Interviewer: What is the target, and where does the binder sit?

Designer: The target is a SKP1 component dimerisation domain-containing protein from Caenorhabditis brenneri. The site combines a largely hydrophobic helical surface with a long loop toward the C-terminus. An 88-residue helical minibinder meets it mainly through its second and third helices.

Interviewer: The target sequence is: MCAAIEVPVKFKDEEKPSILREARIIKMCPVLKRALEVKNANWETEGLKMEDPIELPITKEAGDFCFTYGDKYVQPDVEKDEPSLDQYKEANEKGLEELKLILEAASFFEMSSFMHCLGFVTAKKLNDKPVEEIAKYIGVDCLPETPMFSEADGWIHAPNELFQNN

The starting binder is: SSDDEEEVEELIDELMEKLGGNALLVYFLAMIKKQVKKQMKKTGKVSKTDLYLLIIIRMFIKKFLGDDDDDDLDEKLREILKKFFRRR

Here is the predicted structure of the unmutated complex.
Amino acid sequence: MCAAIEVPVKFKDEEKPSILREARIIKMCPVLKRALEVKNANWETEGLKMEDPIELPITKEAGDFCFTYGDKYVQPDVEKDEPSLDQYKEANEKGLEELKLILEAASFFEMSSFMHCLGFVTAKKLNDKPVEEIAKYIGVDCLPETPMFSEADGWIHAPNELFQNN
Amino acid sequence: SSDDEEEVEELIDELMEKLGGNALLVYFLAMIKKQVKKQMKKTGKVSKTDLYLLIIIRMFIKKFLGDDDDDDLDEKLREILKKFFRRR
Repeated sequence: MCAAIEVPVKFKDEEKPSILREARIIKMCPVLKRALEVKNANWETEGLKMEDPIELPITKEAGDFCFTYGDKYVQPDVEKDEPSLDQYKEANEKGLEELKLILEAASFFEMSSFMHCLGFVTAKKLNDKPVEEIAKYIGVDCLPETPMFSEADGWIHAPNELFQNN
Repeated sequence: SSDDEEEVEELIDELMEKLGGNALLVYFLAMIKKQVKKQMKKTGKVSKTDLYLLIIIRMFIKKFLGDDDDDDLDEKLREILKKFFRRR
């Protein structure tokens, strides 16, 4: 009989808690691992049934993706040739807005290696987008078109906002 | 030239350093660095899109990471923009 683990979590878009029962999920999420260790340092061998739900500032769909795939991907090396997107097939099937939520969930859970995998996939998708869409995605205001380029002198004039401290 | 390539790569590396643990933007910059390196080796130019993306990332750093005080980085970015848009 495996030691029983019951960790209620409340996703921000659900009214009722979901129950996490797998040690695998807890171990790949440092935030959850620390929360259980506070209750019982030996939770993995003795089990642990938590009564109070852990409030998660993430959606259920994003959290479930993290729980399903969080240990399935190998982190890419920033300095080397790009791995195939086939290694990240399930993340690659997501749209940019879905990936944004999944990245936020992975960040909350402190899943560093998984965040790099998601970051790589998201970066590949952003690379194909117009600059304006990229700016909007990361929360930077759209660039003023006119000040950035002057045909008269052939220069790009960076926006004043780049060099202002406000 | 190879001096210009090193200058752009150094700027990108400094931007990556300021991003710290932002997994998305670090990989995004790594891809831009490879694109810039490939294009400069082939043509000696940097695309306007890549230059605009470097501006956007610097604006992100200022807005969300609070790095207002690196005037040397901003001047370096401005000098790179001057160099590469003059080479149309």

What evidence are we discussing?

Designer: All structures and binding outcomes here are computed predictions, unsupported by any experiment.

Interviewer: With the starting design as the running best, what do Q35T and K62D do?

Designer: The pair is predicted to be deleterious. Binder Q35, in helix 2, hydrogen-bonds to target N127, while binder K62, in helix 3, rests against target L162 and bonds to its backbone. Neither replacement holds a steady contact, probably because both are shorter. A new salt bridge from binder K48 to target E151 apparently cannot compensate.

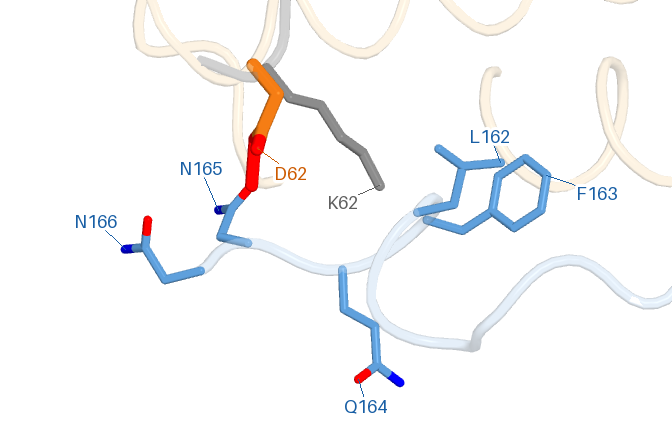
Binder substitution K62D near target L162, F163 and N165, with the old side chain gray, the new one orange and target residues blue. These views use one predicted model apiece and draw its polar contacts as dashes; the text goes by what most predictions agree on, which may be fewer bonds.

Interviewer: What about F28Y with A30K, in helix 2?

Designer: This mutant is expected to be a much weaker binder. F28 nestles among target A123, L126, N127 and I134, whereas tyrosine keeps only A123. Binder position 30 touches target V78 either way. Hydrogen bonds from binder Y27 to the target P76 backbone and from binder Q35 to target N127 also disappear. The added hydroxyl may fit poorly in a snug pocket, though the lysine could share the blame.

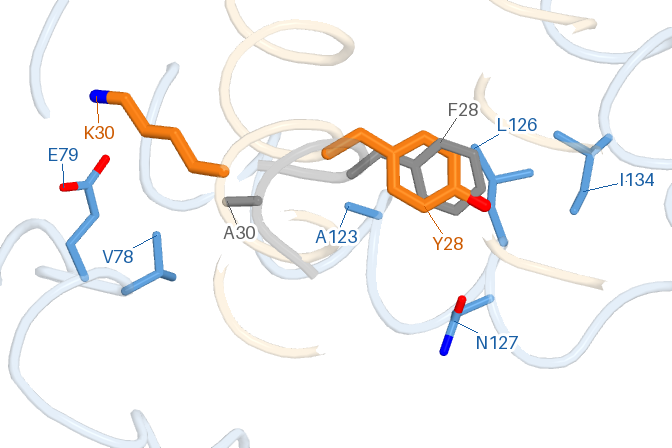
Binder substitutions F28Y and A30K with target V78, A123, L126, N127 and I134.

Interviewer: How do F60L and K82Q fare?

Designer: They are predicted to be strongly deleterious. F60, in binder helix 3, lies against target I138 and V140, while K82, in helix 4, only grazes target W155. The mutant cannot be placed reliably on the target, so its contacts are unknown. Losing the aromatic ring may matter, but neither substitution is assessed alone.

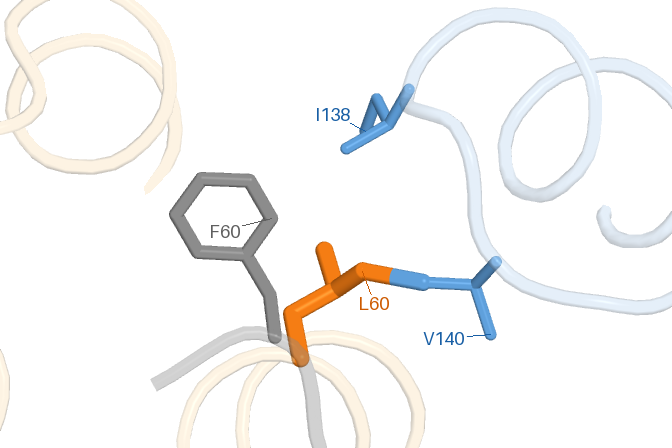
Binder substitution F60L with target I138 and V140.

Interviewer: And F64N together with K82I?

Designer: A weaker binder is expected. F64, in helix 3, covers target G139, and asparagine makes no lasting contact there. Binder I82 picks up target I156, but binder I56 loses target I138. Glycine leaves its backbone exposed, which may suit a flat ring better than a small polar amide, although the change at 82 could also contribute.

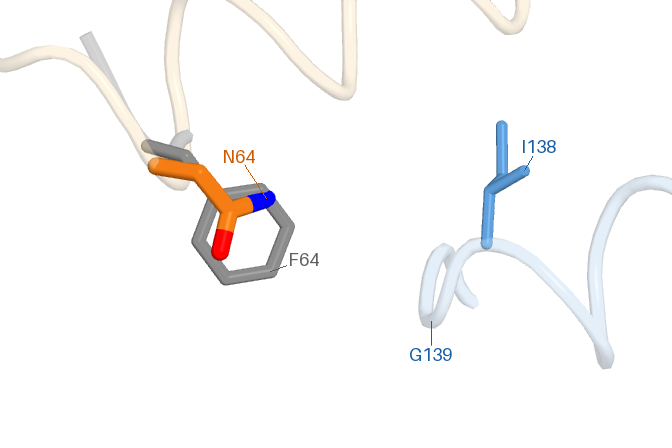
Binder substitution F64N with target I138 and G139.

Interviewer: What does L77K do in helix 4?

Designer: It is predicted to be deleterious. The leucine only brushes target L162, and lysine finds no stable partner. Elsewhere, binder M59 loses target V140 while binder F85 gains target A158. These contacts explain little; perhaps the leucine helps hold the binder's own helices together.

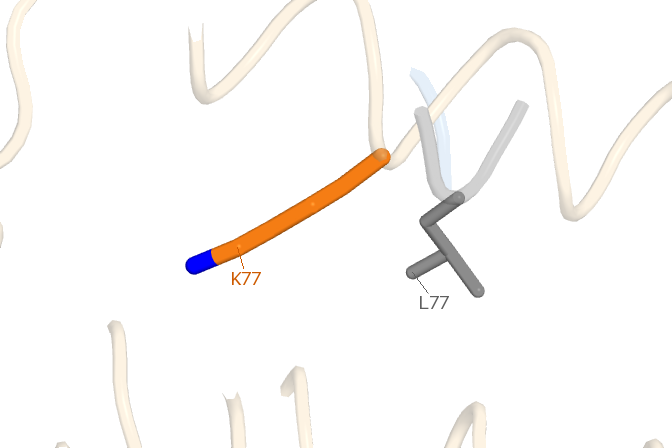
Binder substitution L77K, with the old binder laid onto the new pose and no target residue close enough to draw.

Interviewer: And L81I, in the same helix?

Designer: That substitution is predicted to be neutral. Leucine skims target A158, whereas isoleucine settles against target I156. Binder Y52 and K62 also gain contacts with target A158 and W155, respectively, yet these bring no overall advantage. The starting design remains the running best.

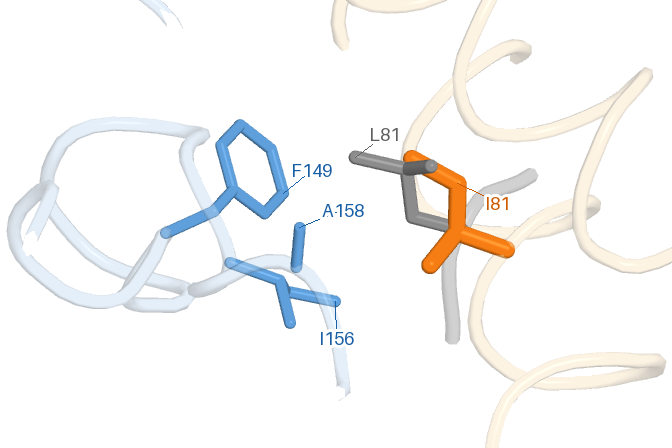
Binder substitution L81I with target F149, I156 and A158.

Interviewer: What happens with F28A?

Designer: Predicted binding is far weaker, and no dependable pose emerges. Alanine's methyl group presumably cannot fill the space the ring occupies among target A123, L126, N127 and I134. Together with the tyrosine mutant, this suggests a pocket that needs both bulk and a nonpolar tip.

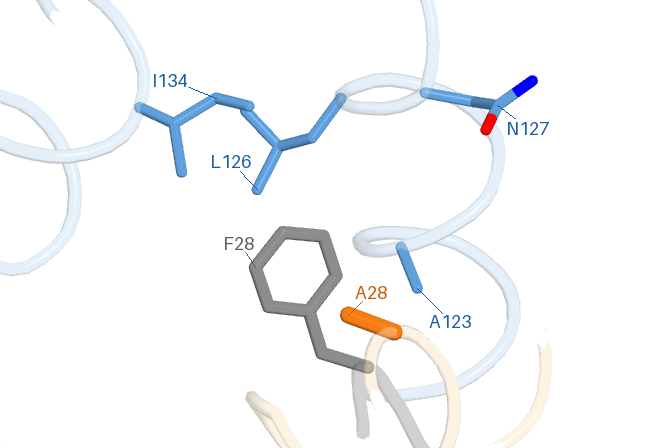
Binder substitution F28A with target A123, L126, N127 and I134.

Interviewer: How about L25I, in helix 2?

Designer: It is predicted to be strongly deleterious. L25 leans on target I138, but the mutant's placement is too uncertain to read contacts from. Isoleucine has the same size as leucine and branches closer to the backbone, so it may disturb the helix or its packing.

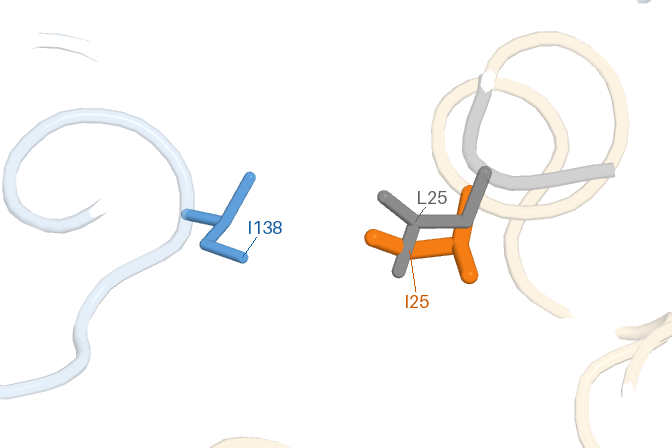
Binder substitution L25I with target I138.

Interviewer: What does Y52M do in helix 3?

Designer: This mutant is expected to be a stronger binder and becomes the running best. Methionine keeps tyrosine's contacts with target V131 and M148 and adds I156. Binder L24, K48 and M59 also gain target G119, F149 and P159, respectively. A flexible chain may fit between the target's helix and loop more easily than a rigid ring.

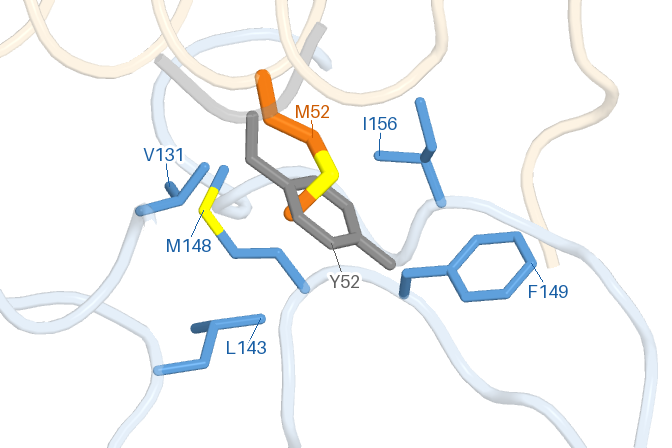
Binder substitution Y52M with target V131, M148, F149 and I156.

Interviewer: On that background, what about L24A with M52R?

Designer: The combination is predicted to be beneficial, and both substitutions carry forward. L24, in helix 2, touches target G119, T122, A123, L126 and Y137, while alanine retains only T122. Arginine at 52 keeps target V131 and trades M148 and I156 for a salt bridge with E132.

The pose also shifts. Binder M31 gains target F120 and binder M59 gains target D141, while binder A23 eases away from target M115 and H116, and binder Y27 loses its hydrogen bond to target P76. Arginine may offer flexibility plus a matching charge, and alanine may let the binder resettle, but their effects cannot be separated.

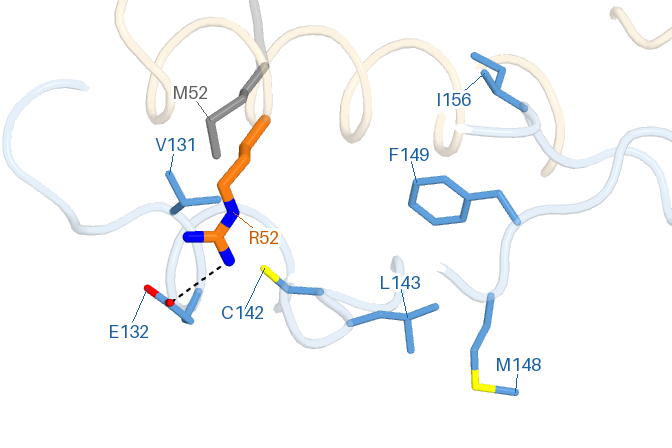
Binder substitution M52R with target V131, E132, M148 and I156.

Interviewer: What do F85Y and R86K do in the binder's tail loop?

Designer: Together they are predicted to be neutral, so neither is kept. In the shifted pose, F85 sits against target E161 and L162, whereas tyrosine meets target M148. Position 86 has no persistent contact with either side chain. The ring seems to exchange one resting place for a comparable one.

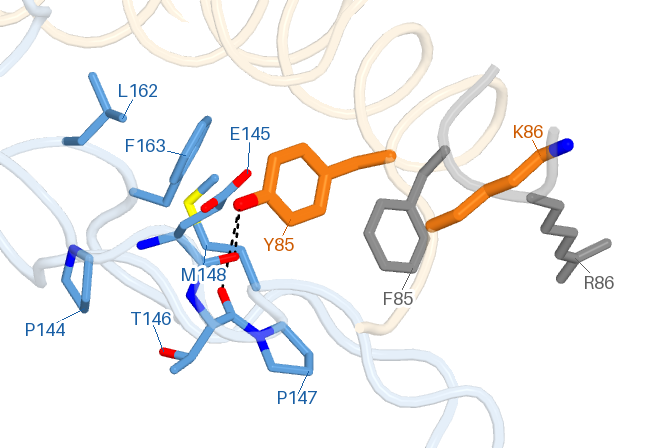
Binder substitutions F85Y and R86K with target E145, M148, L162 and F163.

Interviewer: How does L81I behave on this running best?

Designer: Expected binding is about the same, and leucine stays. It lightly touches target L162, while isoleucine makes only glancing contact with target P159 and L162. The position appears to tolerate either shape in both backgrounds, unlike binder position 25.

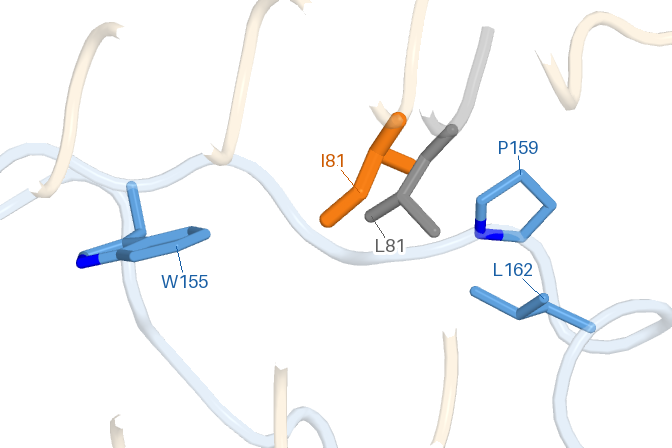
Binder substitution L81I with target W155, P159 and L162.

Interviewer: And K48H with D68E?

Designer: The prediction is neutral, leaving the running best unchanged. K48, in helix 3, forms a salt bridge with target E145. Histidine stays against that glutamate and hydrogen-bonds to it, which may be an adequate replacement. Binder loop position 68 holds no steady target contact on either side of this comparison.

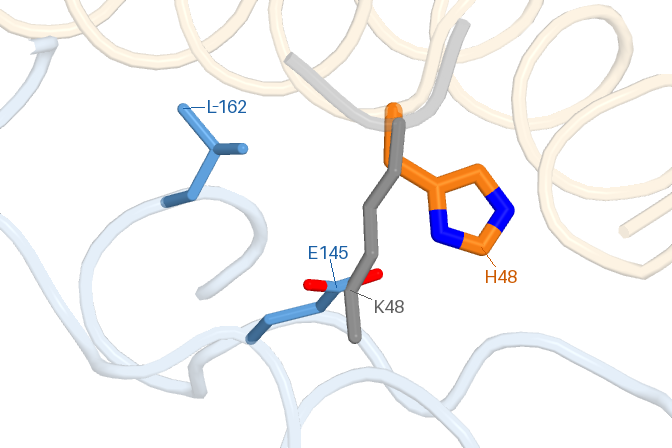
Binder substitution K48H with target E145 and L162.

Interviewer: What comes of A23M with F85W?

Designer: The pair is predicted to be beneficial and gives a new running best. A23, in helix 2, scarcely reaches target M115, H116 and G119, whereas methionine rests against M115 and H116. Tryptophan at 85 exchanges target E161 and L162 for E145 and M148. Binder R52 adds a salt bridge to target E145, and binder M59 gains target L143. The larger side chains may fill spare room at the edges of the site, though either could account for the gain.

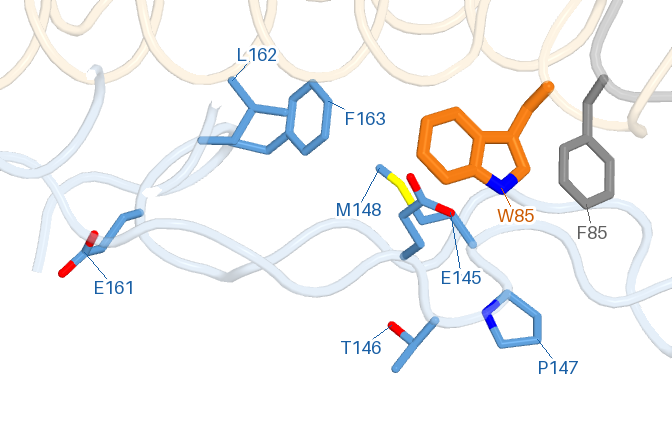
Binder substitution F85W with target E145, M148, E161 and L162.

Interviewer: What about E10D and F60Y?

Designer: This mutant is predicted to be neutral and is not carried forward. Position 10, in helix 1, has no regular target partner before or after. Tyrosine at 60 preserves phenylalanine's contact with target I138. Binder L81 and W85 gain target F163 and F149, respectively, while binder M59 and D74 lose target L143 and F163. Set beside the leucine mutant, this suggests that position 60 prefers a ring, although both mutants include a second substitution.

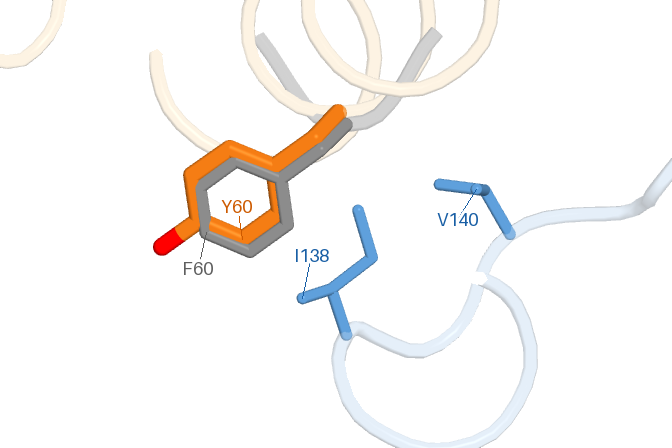
Binder substitution F60Y with target I138 and V140.

Interviewer: Which design is best overall?

Designer: The one carrying A23M, L24A, Y52R and F85W relative to the start. It is expected to be a much stronger binder than the starting design, and its interface is predicted with confidence.

Its sequence is: SSDDEEEVEELIDELMEKLGGNMALVYFLAMIKKQVKKQMKKTGKVSKTDLRLLIIIRMFIKKFLGDDDDDDLDEKLREILKKFWRRR

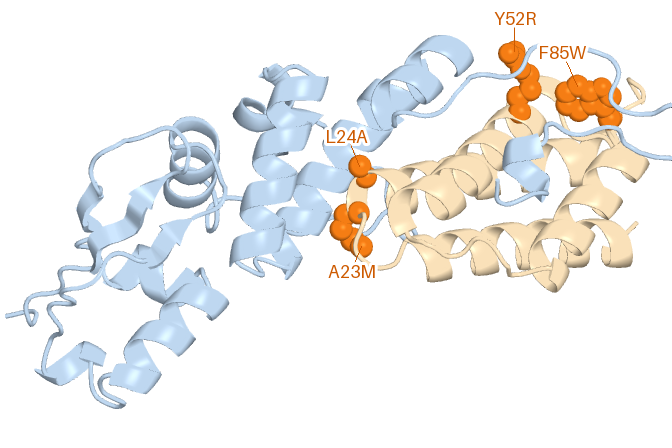
The whole final complex, with the target pale blue, the binder pale orange and side chains that differ from the start as orange spheres.

Interviewer: So what does this target want from a binder?

Designer: The predictions favor a closely fitted hydrophobic center. The clearest cases are phenylalanine at binder position 28, against target A123, L126, N127 and I134, and leucine at 25, against target I138. Binder Y27, M31, L53, I56 and M59 extend that surface in the model, though none is varied here. Paired substitutions tentatively support aromatic rings at 60 and 64, over target I138 and G139, and long hydrogen-bond donors at 35 and 62.

Around that center, the predictions favor a long, flexible side chain at binder position 52, with arginine reaching target E132 and E145, accompanied by alanine at 24. They also favor methionine at 23 together with tryptophan at 85. They argue against shrinking F28, introducing isoleucine at 25 or placing lysine at 77 and, less certainly, against adding a hydroxyl at 28, removing the rings at 60 and 64, or shortening the donors at 35 and 62.